Editing an antibody Fv against a Bacteroidales DUF4286 protein

The target is a DUF4286 domain-containing protein from Bacteroidales, possibly just one domain of it. The site is a largely helical surface, rich in acidic side chains, bordered by strands and a loop.

Target sequence: MIVYNTTFHAHNDAVERFLEWLRAEYIPKATVDGRLSEPRLTLVLNAEESDGRNYSLQFRASDVDTLRAWYEEVGDDLVEEMAKRFGHQVAGFSTLLEEVDL

Starting binder: VH: EVKLVESGGGLVKPGGSLKLSCAASGFILHEYIISWVRQTPEKRLEWVATIYGRINLPYSLDSVKGRFTFFRDNARNTLYLQMSSLRSEDTAMYFCSRYKGNFKESYWGQGTLVTVSS VL: DVLMTQTPLSLPVGLGDQASISCRSSQSLLNFQGNDRLEWYLQKPGQSPKLLIYKASNRASGVPDRFSGSGSGTDFTLKISRVEAEDLGVYYCFQSLTKPKTFGGGTKLEIK

Every structure and outcome here comes from prediction; nothing has been measured. Numbering runs sequentially along each chain. Binder residues are marked VH or VL, and unmarked ones belong to the target. Each candidate is made from, and compared with, the best design so far, called the template.

1. Q: What comes of leucine in place of VH Glu31 and isoleucine in place of VL Phe32? A: The candidate ranks higher and becomes the template. The glutamate only grazes Asp76, whereas leucine packs against Val79, and VH Tyr32 gains a hydrogen bond to Glu80. Isoleucine keeps phenylalanine's contacts with Asp33 and Arg35. Trading an acid for a hydrophobic group plausibly suits this acidic helix, though neither edit is tested alone.

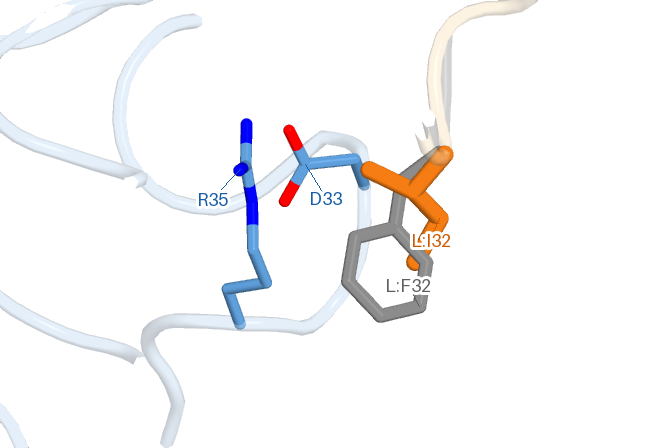
Isoleucine in place of VL Phe32 near Asp33 and Arg35, with the old side chain gray, the new orange and target residues blue. The close-ups each come from a single predicted structure, whose polar contacts are dashed; some don't hold up in repeat predictions, and the text doesn't count them.

2. Q: How about aspartate in place of VH Leu31 and proline in place of VH Ile33? A: It ranks far lower. Aspartate hardly reaches Val79. Isoleucine lies against Tyr71, Glu72 and Asp76, but proline keeps only Asp76, so thinner packing may be the cost.

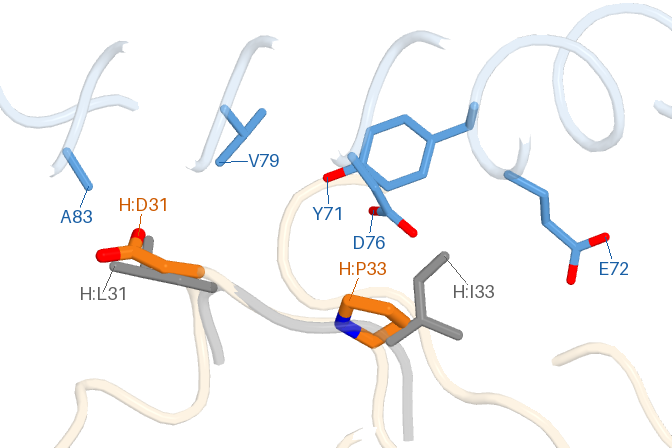
Aspartate at VH 31 and proline at VH 33, with Tyr71, Asp76 and Val79.

3. Q: What follows from methionine in place of VH Leu31, arginine in place of VH Ile33 and aspartate in place of VH Ile55? A: A large predicted loss. Arginine forms salt bridges with Glu72 and Asp76, and aspartate with Arg68, but the pose shifts. Methionine leaves Val79, and the packing of VH Ile55 against Tyr4, Leu67, Tyr71 and Leu96 disappears. Charge pairs seem a poor substitute for these hydrophobic contacts.

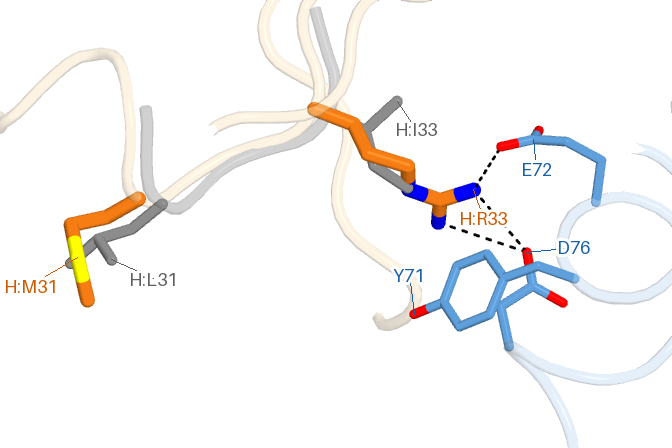
Methionine at VH 31 and arginine at VH 33 near Tyr71, Glu72 and Asp76, with the old binder overlaid on the new pose.

4. Q: What about glutamate in place of VH Gly53, isoleucine in place of VH Leu57 and tryptophan in place of VH Asn102? A: This ranks far lower. In a shifted pose, tryptophan lies against Phe8, Val79, Met82 and Gly92, giving up asparagine's hydrogen bonds to Asp77 and the Glu73 backbone. Isoleucine loses leucine's hold on Val64, Arg68 and Leu96, and glutamate makes only glancing contact.

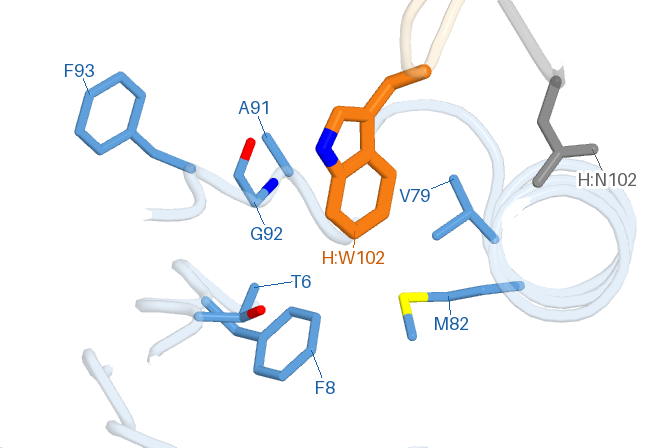
Tryptophan at VH 102 near Phe8, Val79 and Met82, with the old binder overlaid on the new pose.

5. Q: How does asparagine in place of VH Tyr52 fare, with lysine in place of VH Leu57? A: The predicted loss is large. No reliable pose emerges, so the new contacts are unknown. In the template, tyrosine rests against Arg68, Tyr71 and Glu72 and hydrogen-bonds to Glu72, a reach the smaller asparagine probably lacks.

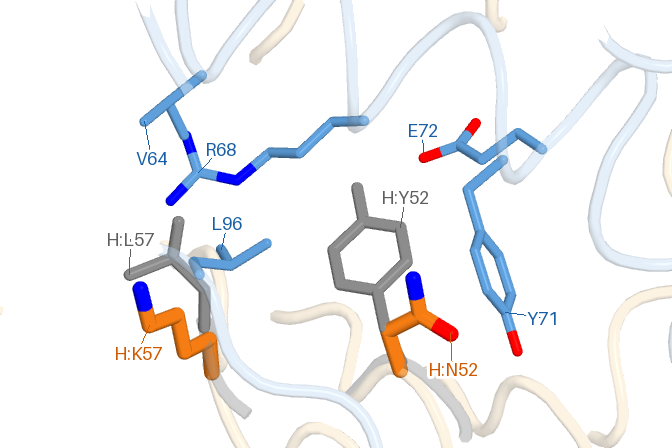
Asparagine at VH 52 and lysine at VH 57, overlaid on the earlier pose near Val64, Arg68 and Tyr71.

6. Q: And asparagine in place of VH Gly53, with aspartate in place of VH Pro58? A: The candidate ranks lower. Asparagine, like glycine, only brushes Tyr71, while aspartate loses proline's backbone hydrogen bond to Arg68. Glycine's flexibility and proline's rigidity may both help shape this loop.

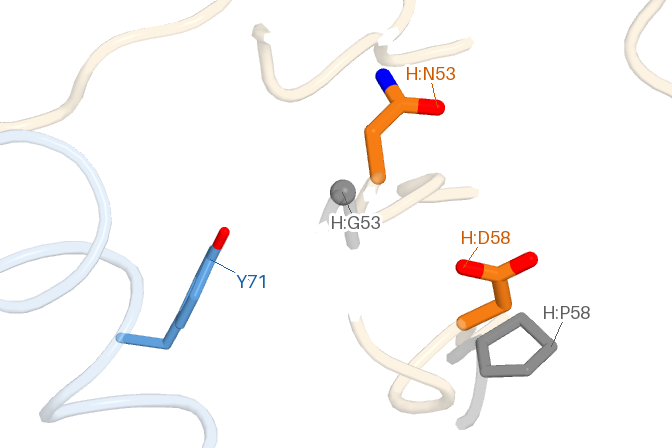
Asparagine at VH 53 and aspartate at VH 58, with Tyr71.

7. Q: What happens with threonine in place of VH Leu31 and serine in place of VH Ile33? A: It ranks far lower. Serine hydrogen-bonds to Asp76 but gives up isoleucine's packing, and threonine scarcely meets Val79. These small polar side chains probably leave the helix poorly covered.

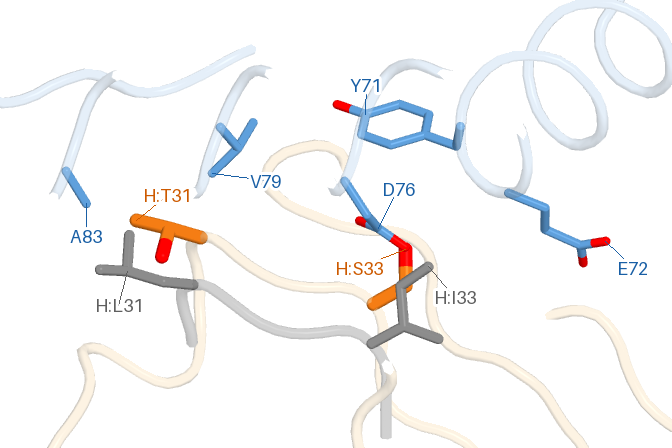
Threonine at VH 31 and serine at VH 33, with Tyr71, Asp76 and Val79.

8. Q: What of alanine in place of VH Leu31, leucine in place of VH Tyr99 and isoleucine in place of VH Lys100? A: A predicted loss. Alanine misses Val79, and VH 99 stays marginal. Uncharged isoleucine cannot keep lysine's salt bridges to Asp76, Asp77 and Glu80, which likely contributes.

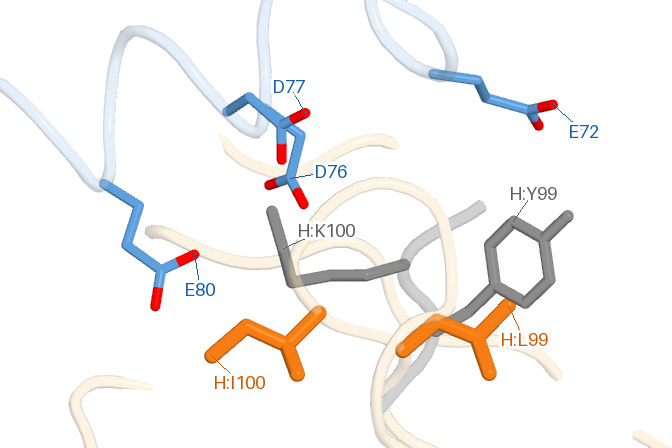
Leucine at VH 99 and isoleucine at VH 100, with Asp76, Asp77 and Glu80.

9. Q: Where do histidine in place of VH Ile33, asparagine in place of VH Phe103 and lysine in place of VL Gln33 lead? A: To a large predicted loss. Histidine keeps Tyr71 and hydrogen-bonds to Asp76 but loses Glu72. Lysine picks up Val74, and VH 103 makes no lasting contact either way. VH Leu31 slips off Val79 and VH Tyr52 off Tyr71, suggesting disturbed packing.

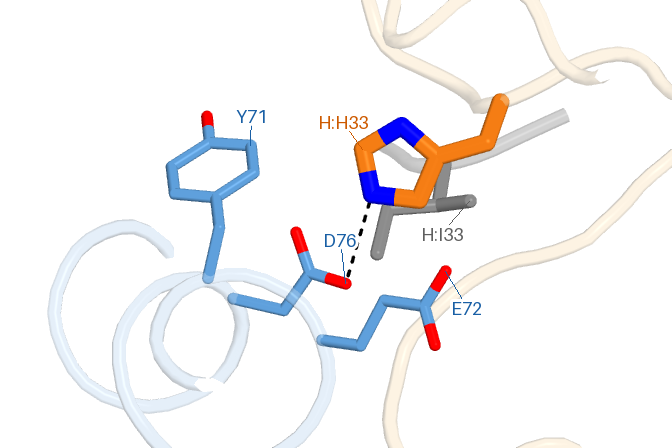
Histidine at VH 33, with Tyr71, Glu72 and Asp76.

10. Q: How do glutamine in place of VH Arg54 and lysine in place of VL Asn31 compare? A: The pair ranks lower. Glutamine retains Tyr71 and Val79 but drops Ser94. Lysine turns a hydrogen bond with Glu73 into a salt bridge, yet sits near Arg35, which may repel it. Neighboring VL Ile32 loses Asp33 and Arg35.

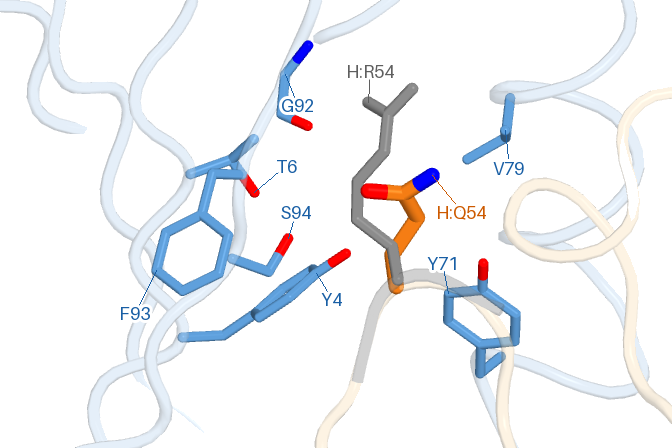
Glutamine at VH 54, with Tyr71, Val79 and Ser94.

11. Q: What results from arginine in place of VH Lys100, valine in place of VH Gly101 and proline in place of VL Lys99? A: A predicted gain, and all these edits enter the template. Arginine preserves the salt bridges to Asp76, Asp77 and Glu80 and adds packing on Asp76. Valine presses against Glu72, which glycine only skims. Proline gives up contacts with Arg68 and Glu72, but VL Arg37 now pairs with Glu72. Closer packing with charge pairing preserved may explain the result.

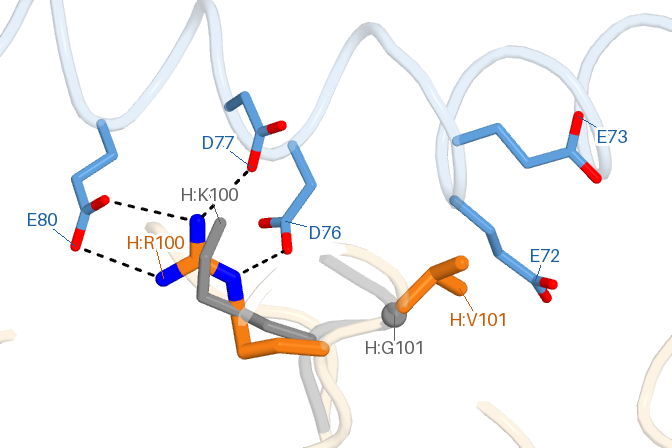
Arginine at VH 100 and valine at VH 101, with Glu72, Asp76, Asp77 and Glu80.

12. Q: What about histidine in place of VH Tyr52, arginine in place of VH Gly53 and methionine in place of VH Leu57? A: This ranks far lower. Histidine and methionine largely preserve the old contacts, and arginine adds Tyr71, Val79 and a salt bridge to Asp76. However, VH Leu31 loses Val79 and VH Tyr32 loses Glu80, so arginine may be crowding them out.

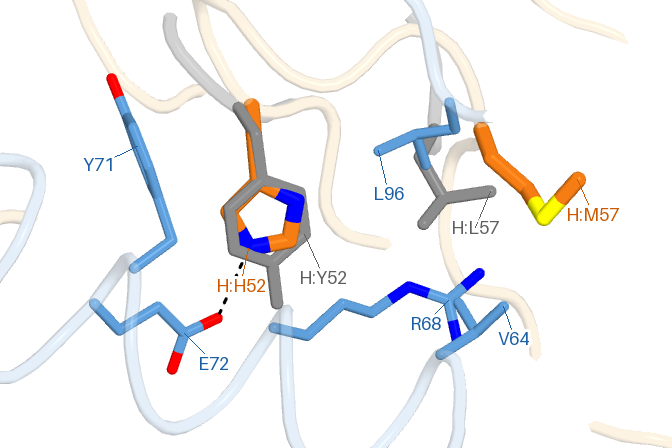
Histidine at VH 52 and methionine at VH 57, with Val64, Arg68, Tyr71 and Glu72.

13. Q: How does lysine in place of VH Leu57 fare with histidine in place of VH Phe103? A: It ranks higher, and both edits join the template. Lysine's long carbon chain keeps Val64 and Leu96, its backbone hydrogen-bonds to Arg68, and VH Ile55 now packs against Arg68. Histidine has less contact with Glu80 than phenylalanine. The contacts do not clearly explain the gain, but tolerance of lysine here points to VH Asn52 as the likelier problem in candidate 5.

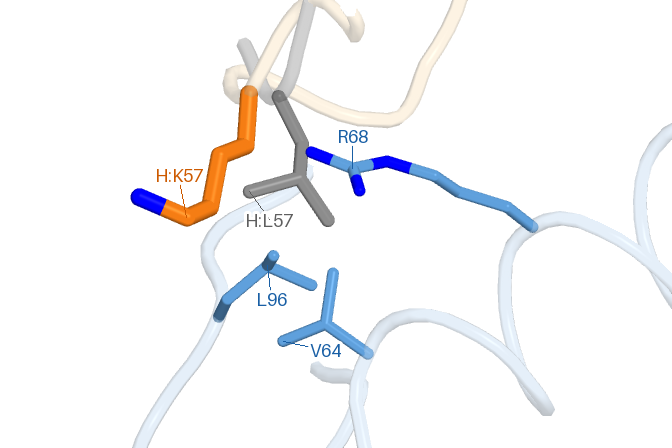
Lysine at VH 57, with Val64, Arg68 and Leu96.

14. Q: What comes of glutamate in place of VH Leu31 and arginine in place of VL Asn31? A: A large predicted loss, with no dependable pose to inspect. The edits remove the leucine that covers Val79 and the asparagine that hydrogen-bonds to Glu73. The starting design also has VH Glu31, so that residue alone may not explain the result.

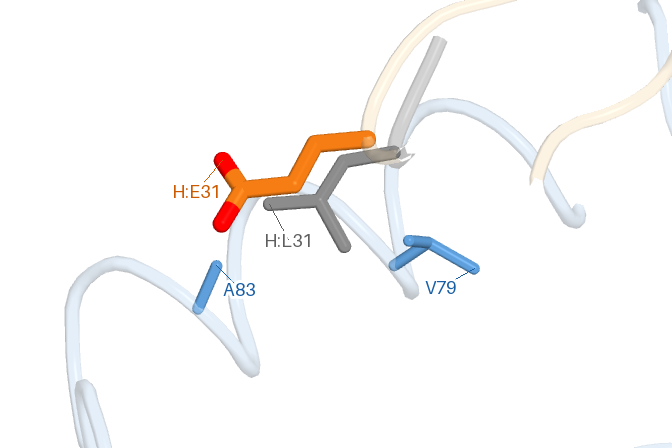
Glutamate at VH 31, overlaid on the earlier pose near Val79 and Ala83.

15. Q: And serine in place of both VH Ile33 and VH His103? A: The candidate ranks lower. VH Ser33 again trades packing for a hydrogen bond to Asp76, while VH 103 gives up only faint contacts. VH Leu31 loses Val79 and VH Arg100 its salt bridge to Asp76, so isoleucine may support its neighbors.

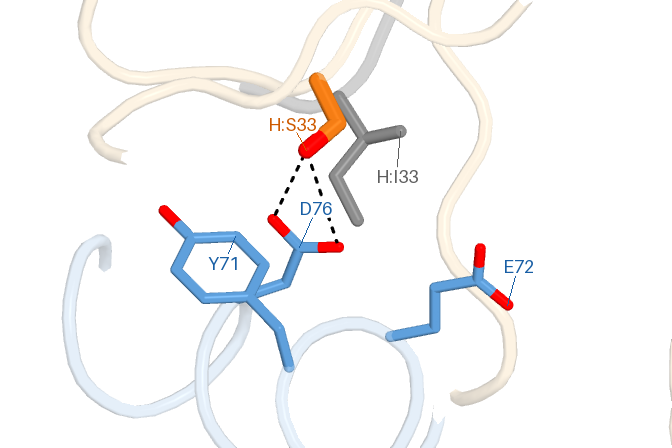
Serine at VH 33, with Tyr71, Glu72 and Asp76.

16. Q: What follows from lysine in place of VH Ile33 and tryptophan in place of VH Lys57? A: It ranks far lower. Lysine pairs with Glu72 and Asp76 but leaves Tyr71, as does VH Arg54. Tryptophan covers Val64, Arg68 and Leu96 without the backbone hydrogen bond to Arg68. The new salt bridges apparently cannot offset these losses.

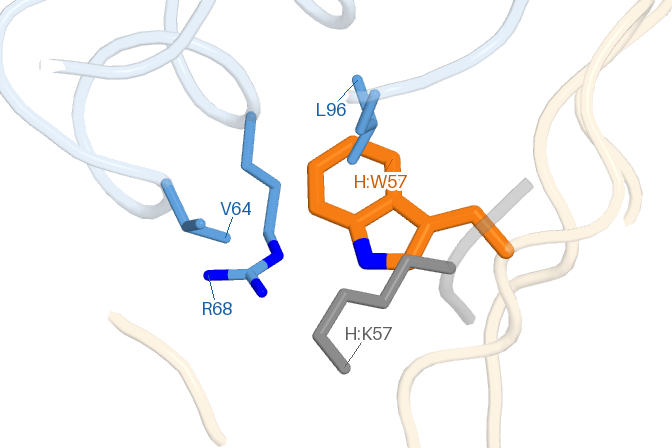
Tryptophan at VH 57, with Val64, Arg68 and Leu96.

The best design is candidate 13, which also carries the edits of candidates 1 and 11. It ranks far higher than the start, and its interface is predicted with confidence.

Final binder: VH: EVKLVESGGGLVKPGGSLKLSCAASGFILHLYIISWVRQTPEKRLEWVATIYGRINKPYSLDSVKGRFTFFRDNARNTLYLQMSSLRSEDTAMYFCSRYRVNHKESYWGQGTLVTVSS VL: DVLMTQTPLSLPVGLGDQASISCRSSQSLLNIQGNDRLEWYLQKPGQSPKLLIYKASNRASGVPDRFSGSGSGTDFTLKISRVEAEDLGVYYCFQSLTPPKTFGGGTKLEIK

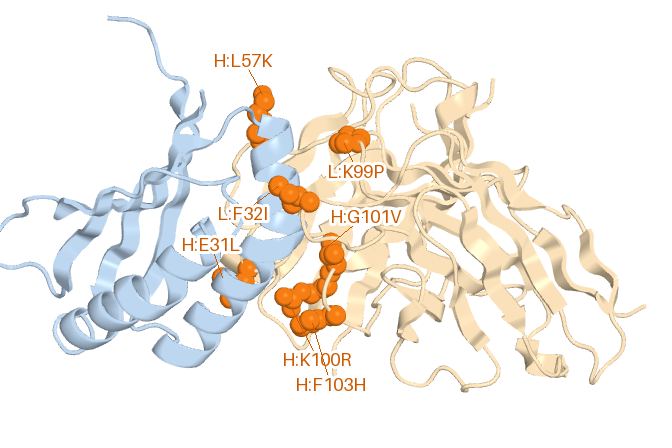
The final complex, with the target pale blue, the binder pale orange and side chains that differ from the start as orange spheres.

What does this target want from a binder? Edits always come in groups here, so single-position preferences are inferences. The predictions favor hydrophobic packing: VH Leu31 on Val79, VH Ile33 on Tyr71 and Glu72, VH Ile55 on Leu67, Tyr71 and Leu96, and VH Val101 on Glu72. They retain aromatic VH Tyr52 across Arg68, Tyr71 and Glu72, and long side chains at VH Arg54, near Val79 and Ser94, and VH Lys57, near Val64 and Leu96.

The acidic patches suit positive charge from VH Arg100, facing Asp76, Asp77 and Glu80, and from VL Arg37 and VL Lys101 at Glu72. Neutral hydrogen bonds come from VH Tyr32, VH Asn102 and VL Asn31.

The predictions disfavor small or acidic residues at VH 31, polar or charged ones at VH 33, replacing VH Gly53 or VH Pro58, and positive charge at VL 31, near Arg35. Above all, they favor keeping the existing packing over trading it for new salt bridges.